Reading a nanobody interface on heat shock protein 15

An isoleucine, flanked by glycine and alanine, sits in a loop of our target, heat shock protein 15 from Pseudomonadota.

The target sequence is: MDEQRLDKWLWCTRFLKTRSLAHDTIKAGRVSVNGVTAKPAKTVSVGDEIVINQPPYQFIVQVLGIAAQRVSAPLARTLYAETAASLEARESLAETLRLGHSHEDRTAGKLSKRDRRAREAMKRDSWRESP

The binder, a 121-residue nanobody, starts as: QVQLVESGGRLVQTGGSLRLSCAASGDTFNINAMGWFRQAPGKEREFVAAIRVIDGDTYYADSVAGRFTISRDNAKNTVALQMNSLKPEDTAIYYCAALKGLSKTDFREYWGQGTQVTVSS

Modelled complex:
Amino acid sequence: MDEQRLDKWLWCTRFLKTRSLAHDTIKAGRVSVNGVTAKPAKTVSVGDEIVINQPPYQFIVQVLGIAAQRVSAPLARTLYAETAASLEARESLAETLRLGHSHEDRTAGKLSKRDRRAREAMKRDSWRESP
Amino acid sequence: QVQLVESGGRLVQTGGSLRLSCAASGDTFNINAMGWFRQAPGKEREFVAAIRVIDGDTYYADSVAGRFTISRDNAKNTVALQMNSLKPEDTAIYYCAALKGLSKTDFREYWGQGTQVTVSS
Repeated sequence: MDEQRLDKWLWCTRFLKTRSLAHDTIKAGRVSVNGVTAKPAKTVSVGDEIVINQPPYQFIVQVLGIAAQRVSAPLARTLYAETAASLEARESLAETLRLGHSHEDRTAGKLSKRDRRAREAMKRDSWRESP
Repeated sequence: QVQLVESGGRLVQTGGSLRLSCAASGDTFNINAMGWFRQAPGKEREFVAAIRVIDGDTYYADSVAGRFTISRDNAKNTVALQMNSLKPEDTAIYYCAALKGLSKTDFREYWGQGTQVTVSS
């Protein structure tokens, strides 16, 4: 089958620590699939866009693959791609909370995309293991 | 069947450098990511570094960030781990791992046999 229950996908990819927490997060209305708030019975397929709200942050990801079992967290992040806009918004919010001020949208390219992602990946690993 | 073969592990002195290599062979279709994990005697296996195949995005454990660099070699399905400023606590068996799909909805983890790295005082 080309689909998987959303709660299982969130658990297998380690977005949420337990399947029960994944189910509760969906039931609370914190997860959307392709622009529609998901219900507990929702399934996902490769290519779907998933929005996960974990205040103060929001993650917007595209499903790239589905694993039959829970995989190691570092490799699991390769089953989805966070949008550039989502990553930039989270990074900017983190900077804003630290500095208390606005930021500029960059086209100058002073930081490589790889360097930015490395910093964010380290931060994301920490928060994903918390709940 | 995909096979992962690590190479390059050996004895080095503290402060030294070492380059590990991992080659994927056999059924290498649909490999999504490759990476390195390590296990010291009496400890659980821990993540070291990974690279996502589609865009080359890289990830590192805090304990190695800034000292280790994962890269893909010029040949496809081969990754390397450049380890600089080695410390005795880096002593471990280093395992190559890959995330490979049997289909888009059936990704599985595959592991090499490991290569020993020993960092002496």

Numbering runs sequentially along each chain, making that isoleucine target I66. All structures and outcomes here come from computation, not experiment. Each mutant builds on the working design, the best so far, beginning with a nanobody that has no reliable pose on the target.

Would F107I be expected to bind better or worse than the starting design?

Result: Better, by prediction. A defined pose appears, with I107 in the binder's CDR3 loop resting against target G65, I66, A67 and L79 and forming backbone hydrogen bonds with I66 and A68. This nonpolar patch seems to suit a branched aliphatic side chain better than a ring. F107I is kept.

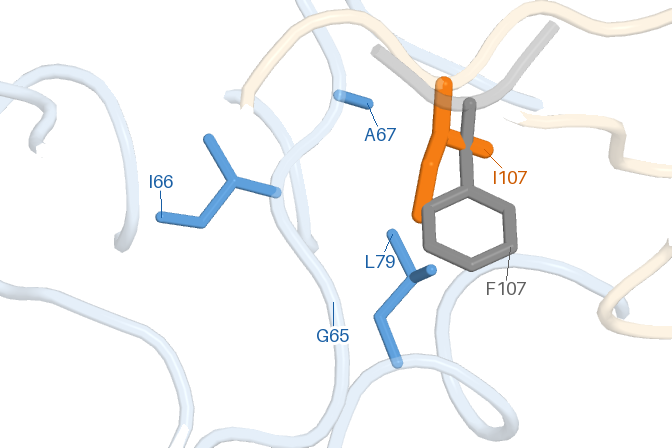
F107I beside target G65, I66, A67 and L79, with the old side chain gray, the new orange and the target blue. Only one of the repeated predictions is pictured each time, with dashes for its possible hydrogen bonds; some don't hold up in repeat predictions, and the text doesn't count them.

Does predicted binding get worse or better with A97R+L99V+T105I+D106N?

Result: Far worse, and the pose becomes uncertain. Beforehand, binder L99 lies against target V71, L75 and L79, while binder T105 and D106 hydrogen-bond to the target backbone. Shortening the leucine or removing the threonine hydroxyl could undo those contacts, but neither is tested alone.

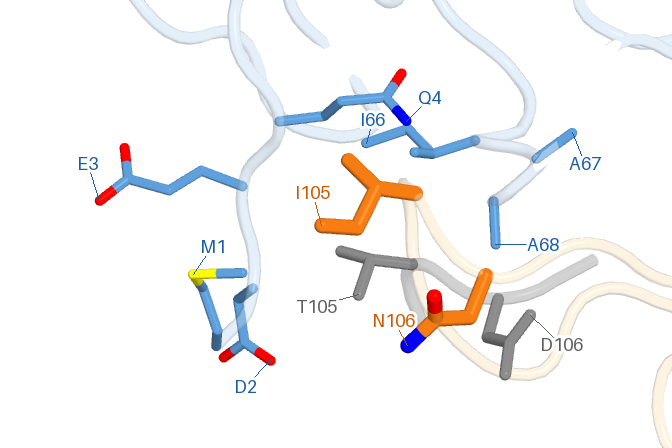
T105I+D106N overlaid on the earlier pose, near target M1, D2, I66 and A68.

Following A33S+K104R, how does the binder compare with the working design?

Result: It is predicted to bind comparably. The pose shifts, and CDR1 residues S33 and N32 gain hydrogen bonds to target T78. However, binder position 104 loses its salt bridge to target D2, and binder F37 leaves target S72. Gains and losses may cancel, and the pair is set aside.

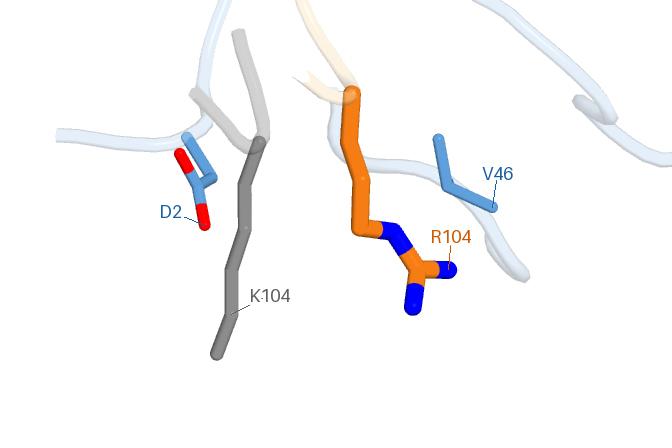
K104R with target D2 and V46.

Does A33S+D57K do anything to binding at all?

Result: Yes, it strengthens predicted binding. Where binder A33 only touches target T78, serine adds a hydrogen bond. In CDR2, D57 has no stable partner, whereas the positive K57 forms a salt bridge with target E129. As the pose shifts, binder Y59 moves from target R77 to T78, and binder R52 releases the R77 backbone. Both mutations are kept.

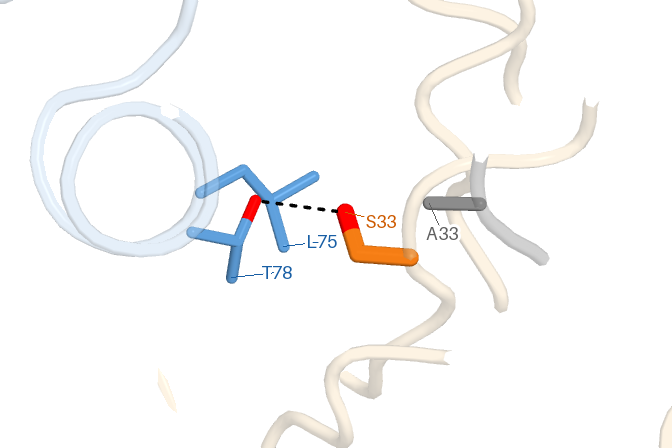
A33S with target L75 and T78.

Would A98T+K100L bind better or worse than the working design?

Result: Better, in the model. Binder position 98 still only grazes target L75, and position 100 still lacks a lasting contact. Elsewhere, binder D62 gains a salt bridge to target R128, and binder D106 eases off target A68. The contacts offer no clear explanation, but both mutations carry forward.

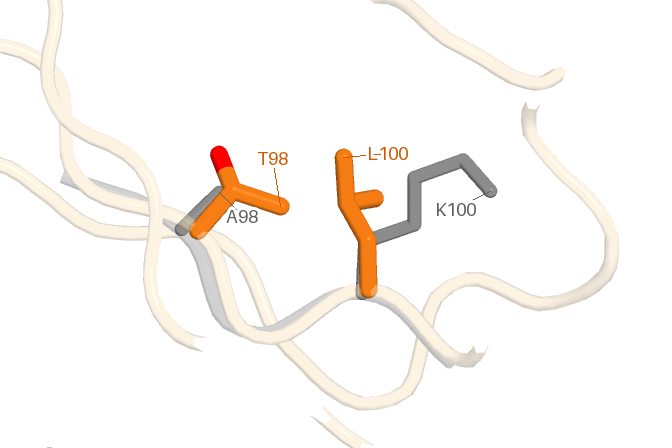
A98T+K100L, with no target residue near enough to draw.

Can you tell whether binding gets worse or better with I107K?

Result: Far worse, the model predicts, with no dependable pose. Lysine puts a charge where isoleucine nestles against target I66 and L79, and burying it among nonpolar groups is probably costly.

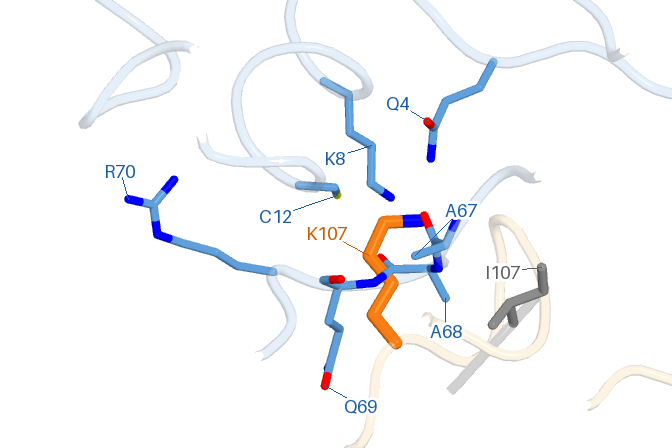
I107K overlaid on the earlier pose, near target K8, A67, A68 and R70.

After R52S+I107Y, how does the binder compare?

Result: It is predicted to bind far worse. Binder Y107 retains the isoleucine's contacts, but the short S52 in CDR2 loses arginine's reach to target L64 and the Y80 backbone, touching only T78. That loss is a plausible cause, though the bulky tyrosine may contribute.

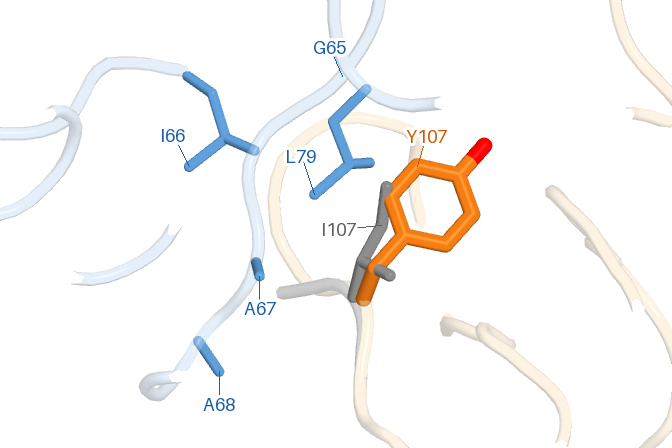
I107Y with target G65, I66, A67, A68 and L79.

Does N32F make any difference to binding?

Result: Not really, it is neutral by prediction. Binder position 32 trades a hydrogen bond to target T78 for packing against L64, G65, T78 and L79, and binder R52 gains a bond to the T78 backbone. Meanwhile, binder D62 and I107 lose target R128 and A67, respectively. The exchange seems even, and N32 stays.

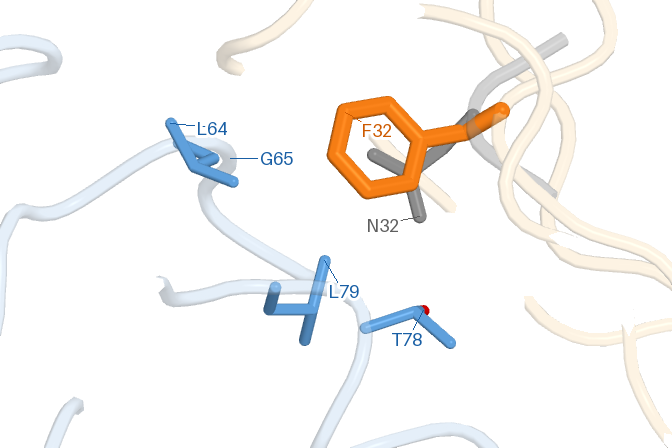
N32F with target L64, G65, T78 and L79.

Would T98I+D106N bind better or worse than the working design?

Result: Worse, as modelled. Before and after, binder position 98 only brushes target L75, as position 106 does target I66 and A68. The contacts do not explain the decline.

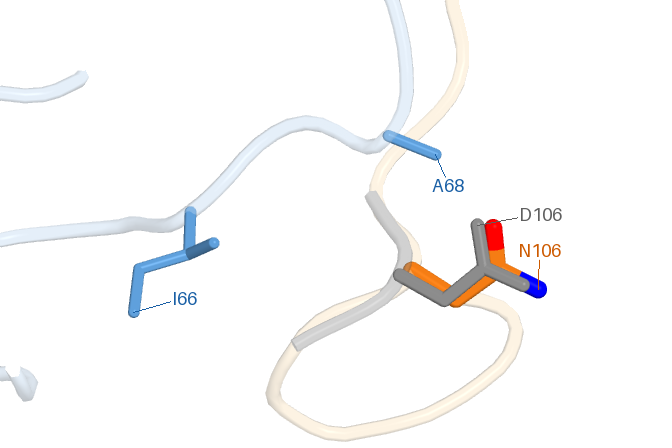
D106N with target I66 and A68.

Does binding get worse or better with N32F+V53T+T98S+K104R?

Result: Better, the prediction says. Binder F32 again covers the patch around target L64 and L79. Where K104 skims target D2, R104 lies against target V46 and bonds backbone to backbone with I66. Binder R52 gains the target T78 backbone and binder R108 meets target A68, though the bridge to target R128 goes. Binder T53 and S98 make little or no contact.

Since N32F alone is neutral, the gain seems to need at least one of its companions. All four enter the working design.

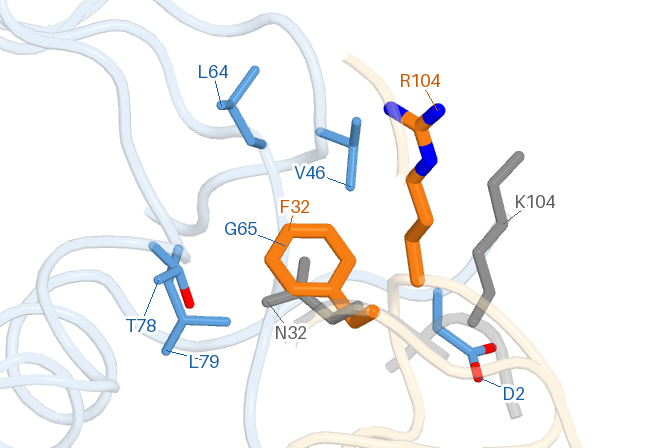
N32F+K104R with target D2, V46, L64, G65, T78 and L79.

Following R52M+S98L+T105S+D106N, how does the binder compare?

Result: Its computed binding is far worse. Methionine cannot replace the hydrogen bonds from binder R52 to the backbone of target T78 and Y80, and it loses target L64. Binder F32 also gives up much of its packing. New hydrogen bonds from binder S105 to target D2 and binder N106 to target I66 apparently cannot compensate.

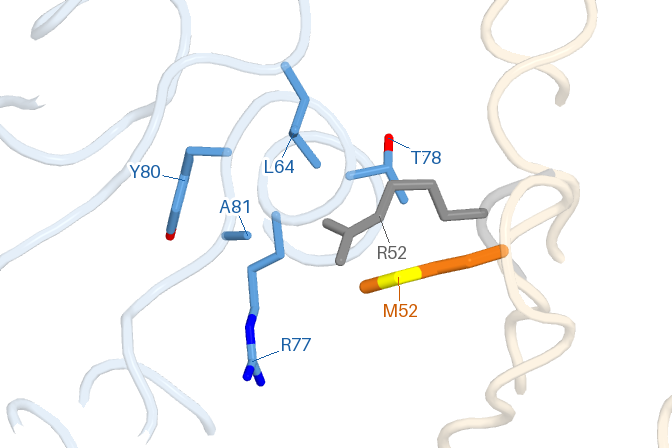
R52M with target L64, T78 and Y80.

Does G101K do anything to binding?

Result: Not really, the predicted effect is neutral. Neither residue at this CDR3 position holds on to the target. Binder R104 swaps target V46 and I66 for a salt bridge with D2, and binder R108 leaves target A68. G101 stays.

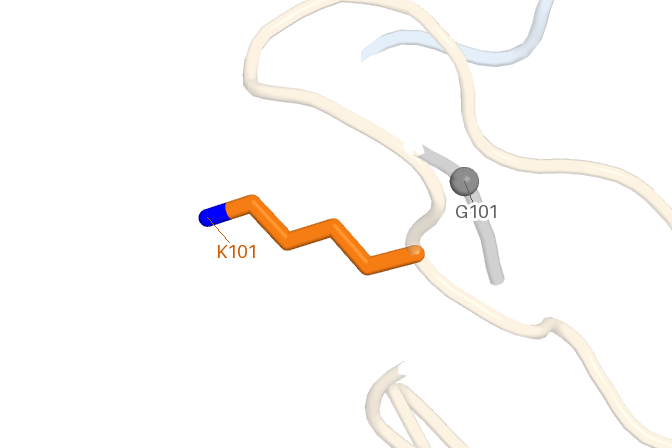
G101K, with no target residue near enough to draw.

Would S33R bind better or worse than the working design?

Result: Far worse, by prediction, and without a settled pose. The small binder serine sits against target T78 and hydrogen-bonds to it. Alanine also fits there, so arginine is probably too large.

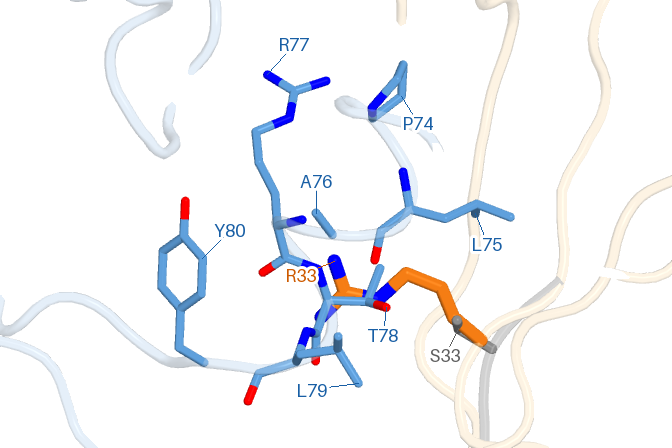
S33R overlaid on the earlier pose, near target L75, T78 and L79.

Can you tell whether binding gets worse or better with R104E+I107F?

Result: Far worse, in the model. Binder E104 keeps arginine's contacts but brings a negative charge near target D2. Binder F107 keeps its packing but loses the backbone bond to target A68. Repulsion, a poorer fit for the ring, or both could be responsible.

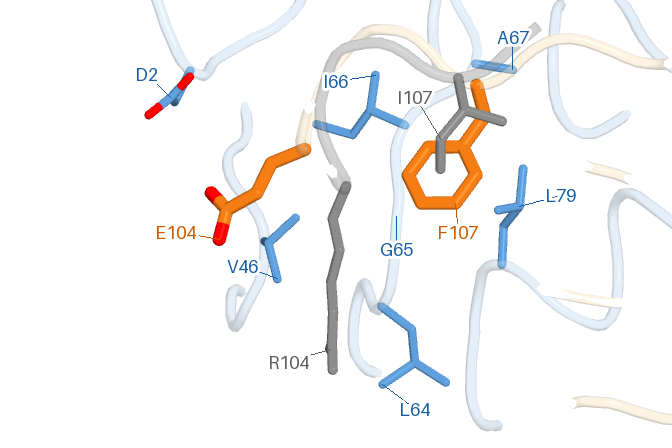
R104E+I107F with target D2, V46, I66, A67 and L79.

After N30R+F32N+G101P+I107F, how does the binder compare?

Result: It is expected to bind far worse, and cannot be placed reliably. Binder positions 30 and 101 have no stable contacts to lose, though proline may constrain CDR3. The other mutations alter side chains that meet target G65 and L79, so several causes are possible.

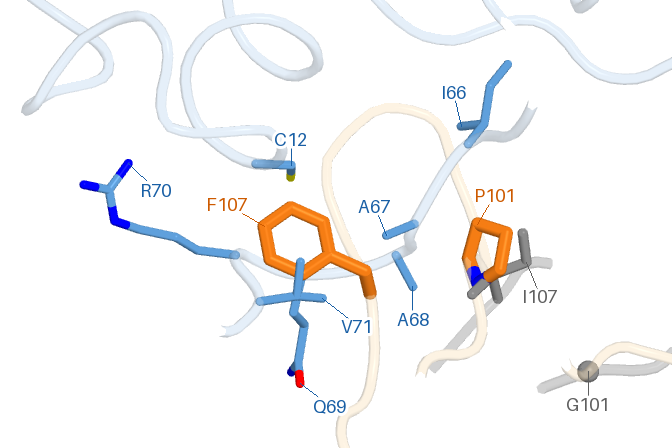
G101P+I107F overlaid on the earlier pose, near target I66, A67, A68 and V71.

Does R52Q+D106N affect binding at all?

Result: Yes, it greatly weakens predicted binding and leaves no trustworthy pose. Binder D106 has only a glancing contact, whereas R52 bonds to the backbone of target T78 and Y80. The shorter, neutral glutamine is a natural suspect, but D106N cannot be excluded.

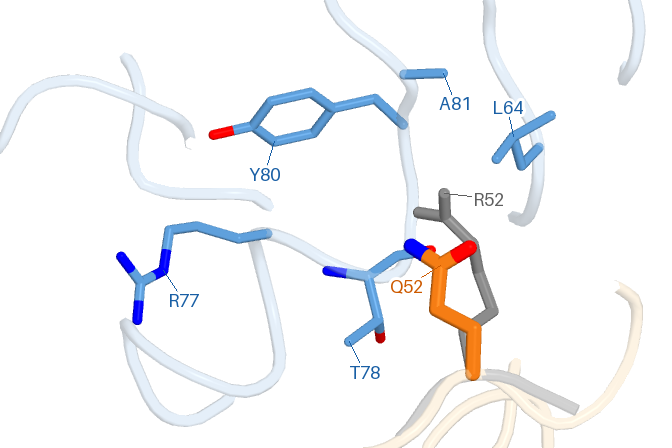
R52Q overlaid on the earlier pose, near target L64, T78 and Y80.

Would Y59R bind better or worse than the working design?

Result: Far worse, as computed, with the pose unresolved. This CDR2 tyrosine leans on target T78. Arginine removes the ring and adds positive charge near target R77, either of which may be unfavorable.

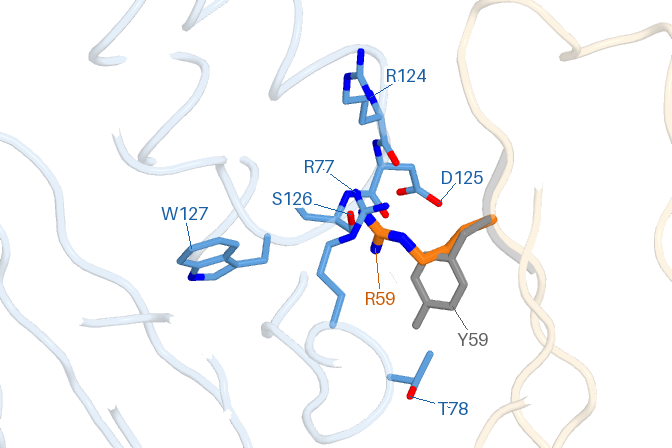
Y59R overlaid on the earlier pose, near target R77, T78 and W127.

Does binding get worse or better with R108N?

Result: Most likely neither, the model suggests. Binder R108 rests on target A68, which asparagine hardly reaches, and binder I107 loses touch with target L79. These losses seem tolerable, but with no gain R108 stays.

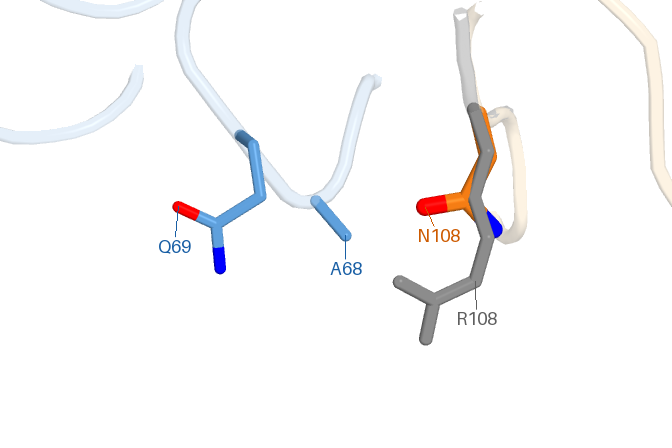
R108N with target A68 and Q69.

The best design overall is therefore N32F+A33S+V53T+D57K+A98S+K100L+K104R+F107I, predicted to bind far better than the start.

Its sequence is: QVQLVESGGRLVQTGGSLRLSCAASGDTFNIFSMGWFRQAPGKEREFVAAIRTIDGKTYYADSVAGRFTISRDNAKNTVALQMNSLKPEDTAIYYCASLLGLSRTDIREYWGQGTQVTVSS

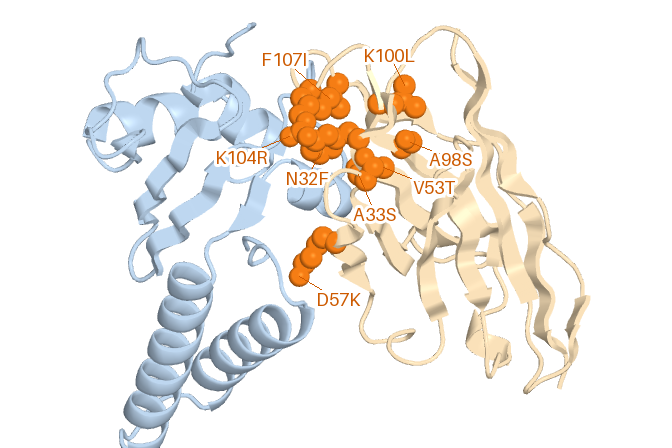
The final complex, with the target pale blue, the binder pale orange and side chains that differ from the start as orange spheres.

What does this target want from a binder? The predictions favor isoleucine at binder position 107, packed against target I66 and L79 with its backbone bonded to the target loop. Around target T78, they favor a small hydrogen-bonding serine at binder position 33, an aromatic tyrosine at 59 and a long arginine at 52 that reaches the backbone. Binder F32 and R104 are favored as part of a combination.

The modelled interface also uses nonpolar binder F37, F47 and L99 around target P74 and L75, and hydrogen bonds from binder E109 to target S72, though none is tested alone.

The predictions argue against lysine or phenylalanine at binder position 107 and arginine at 33 or 59. They also disfavor replacing R52 or introducing R104E, D106N or I107Y, with less certainty, since those mutations appear only alongside others.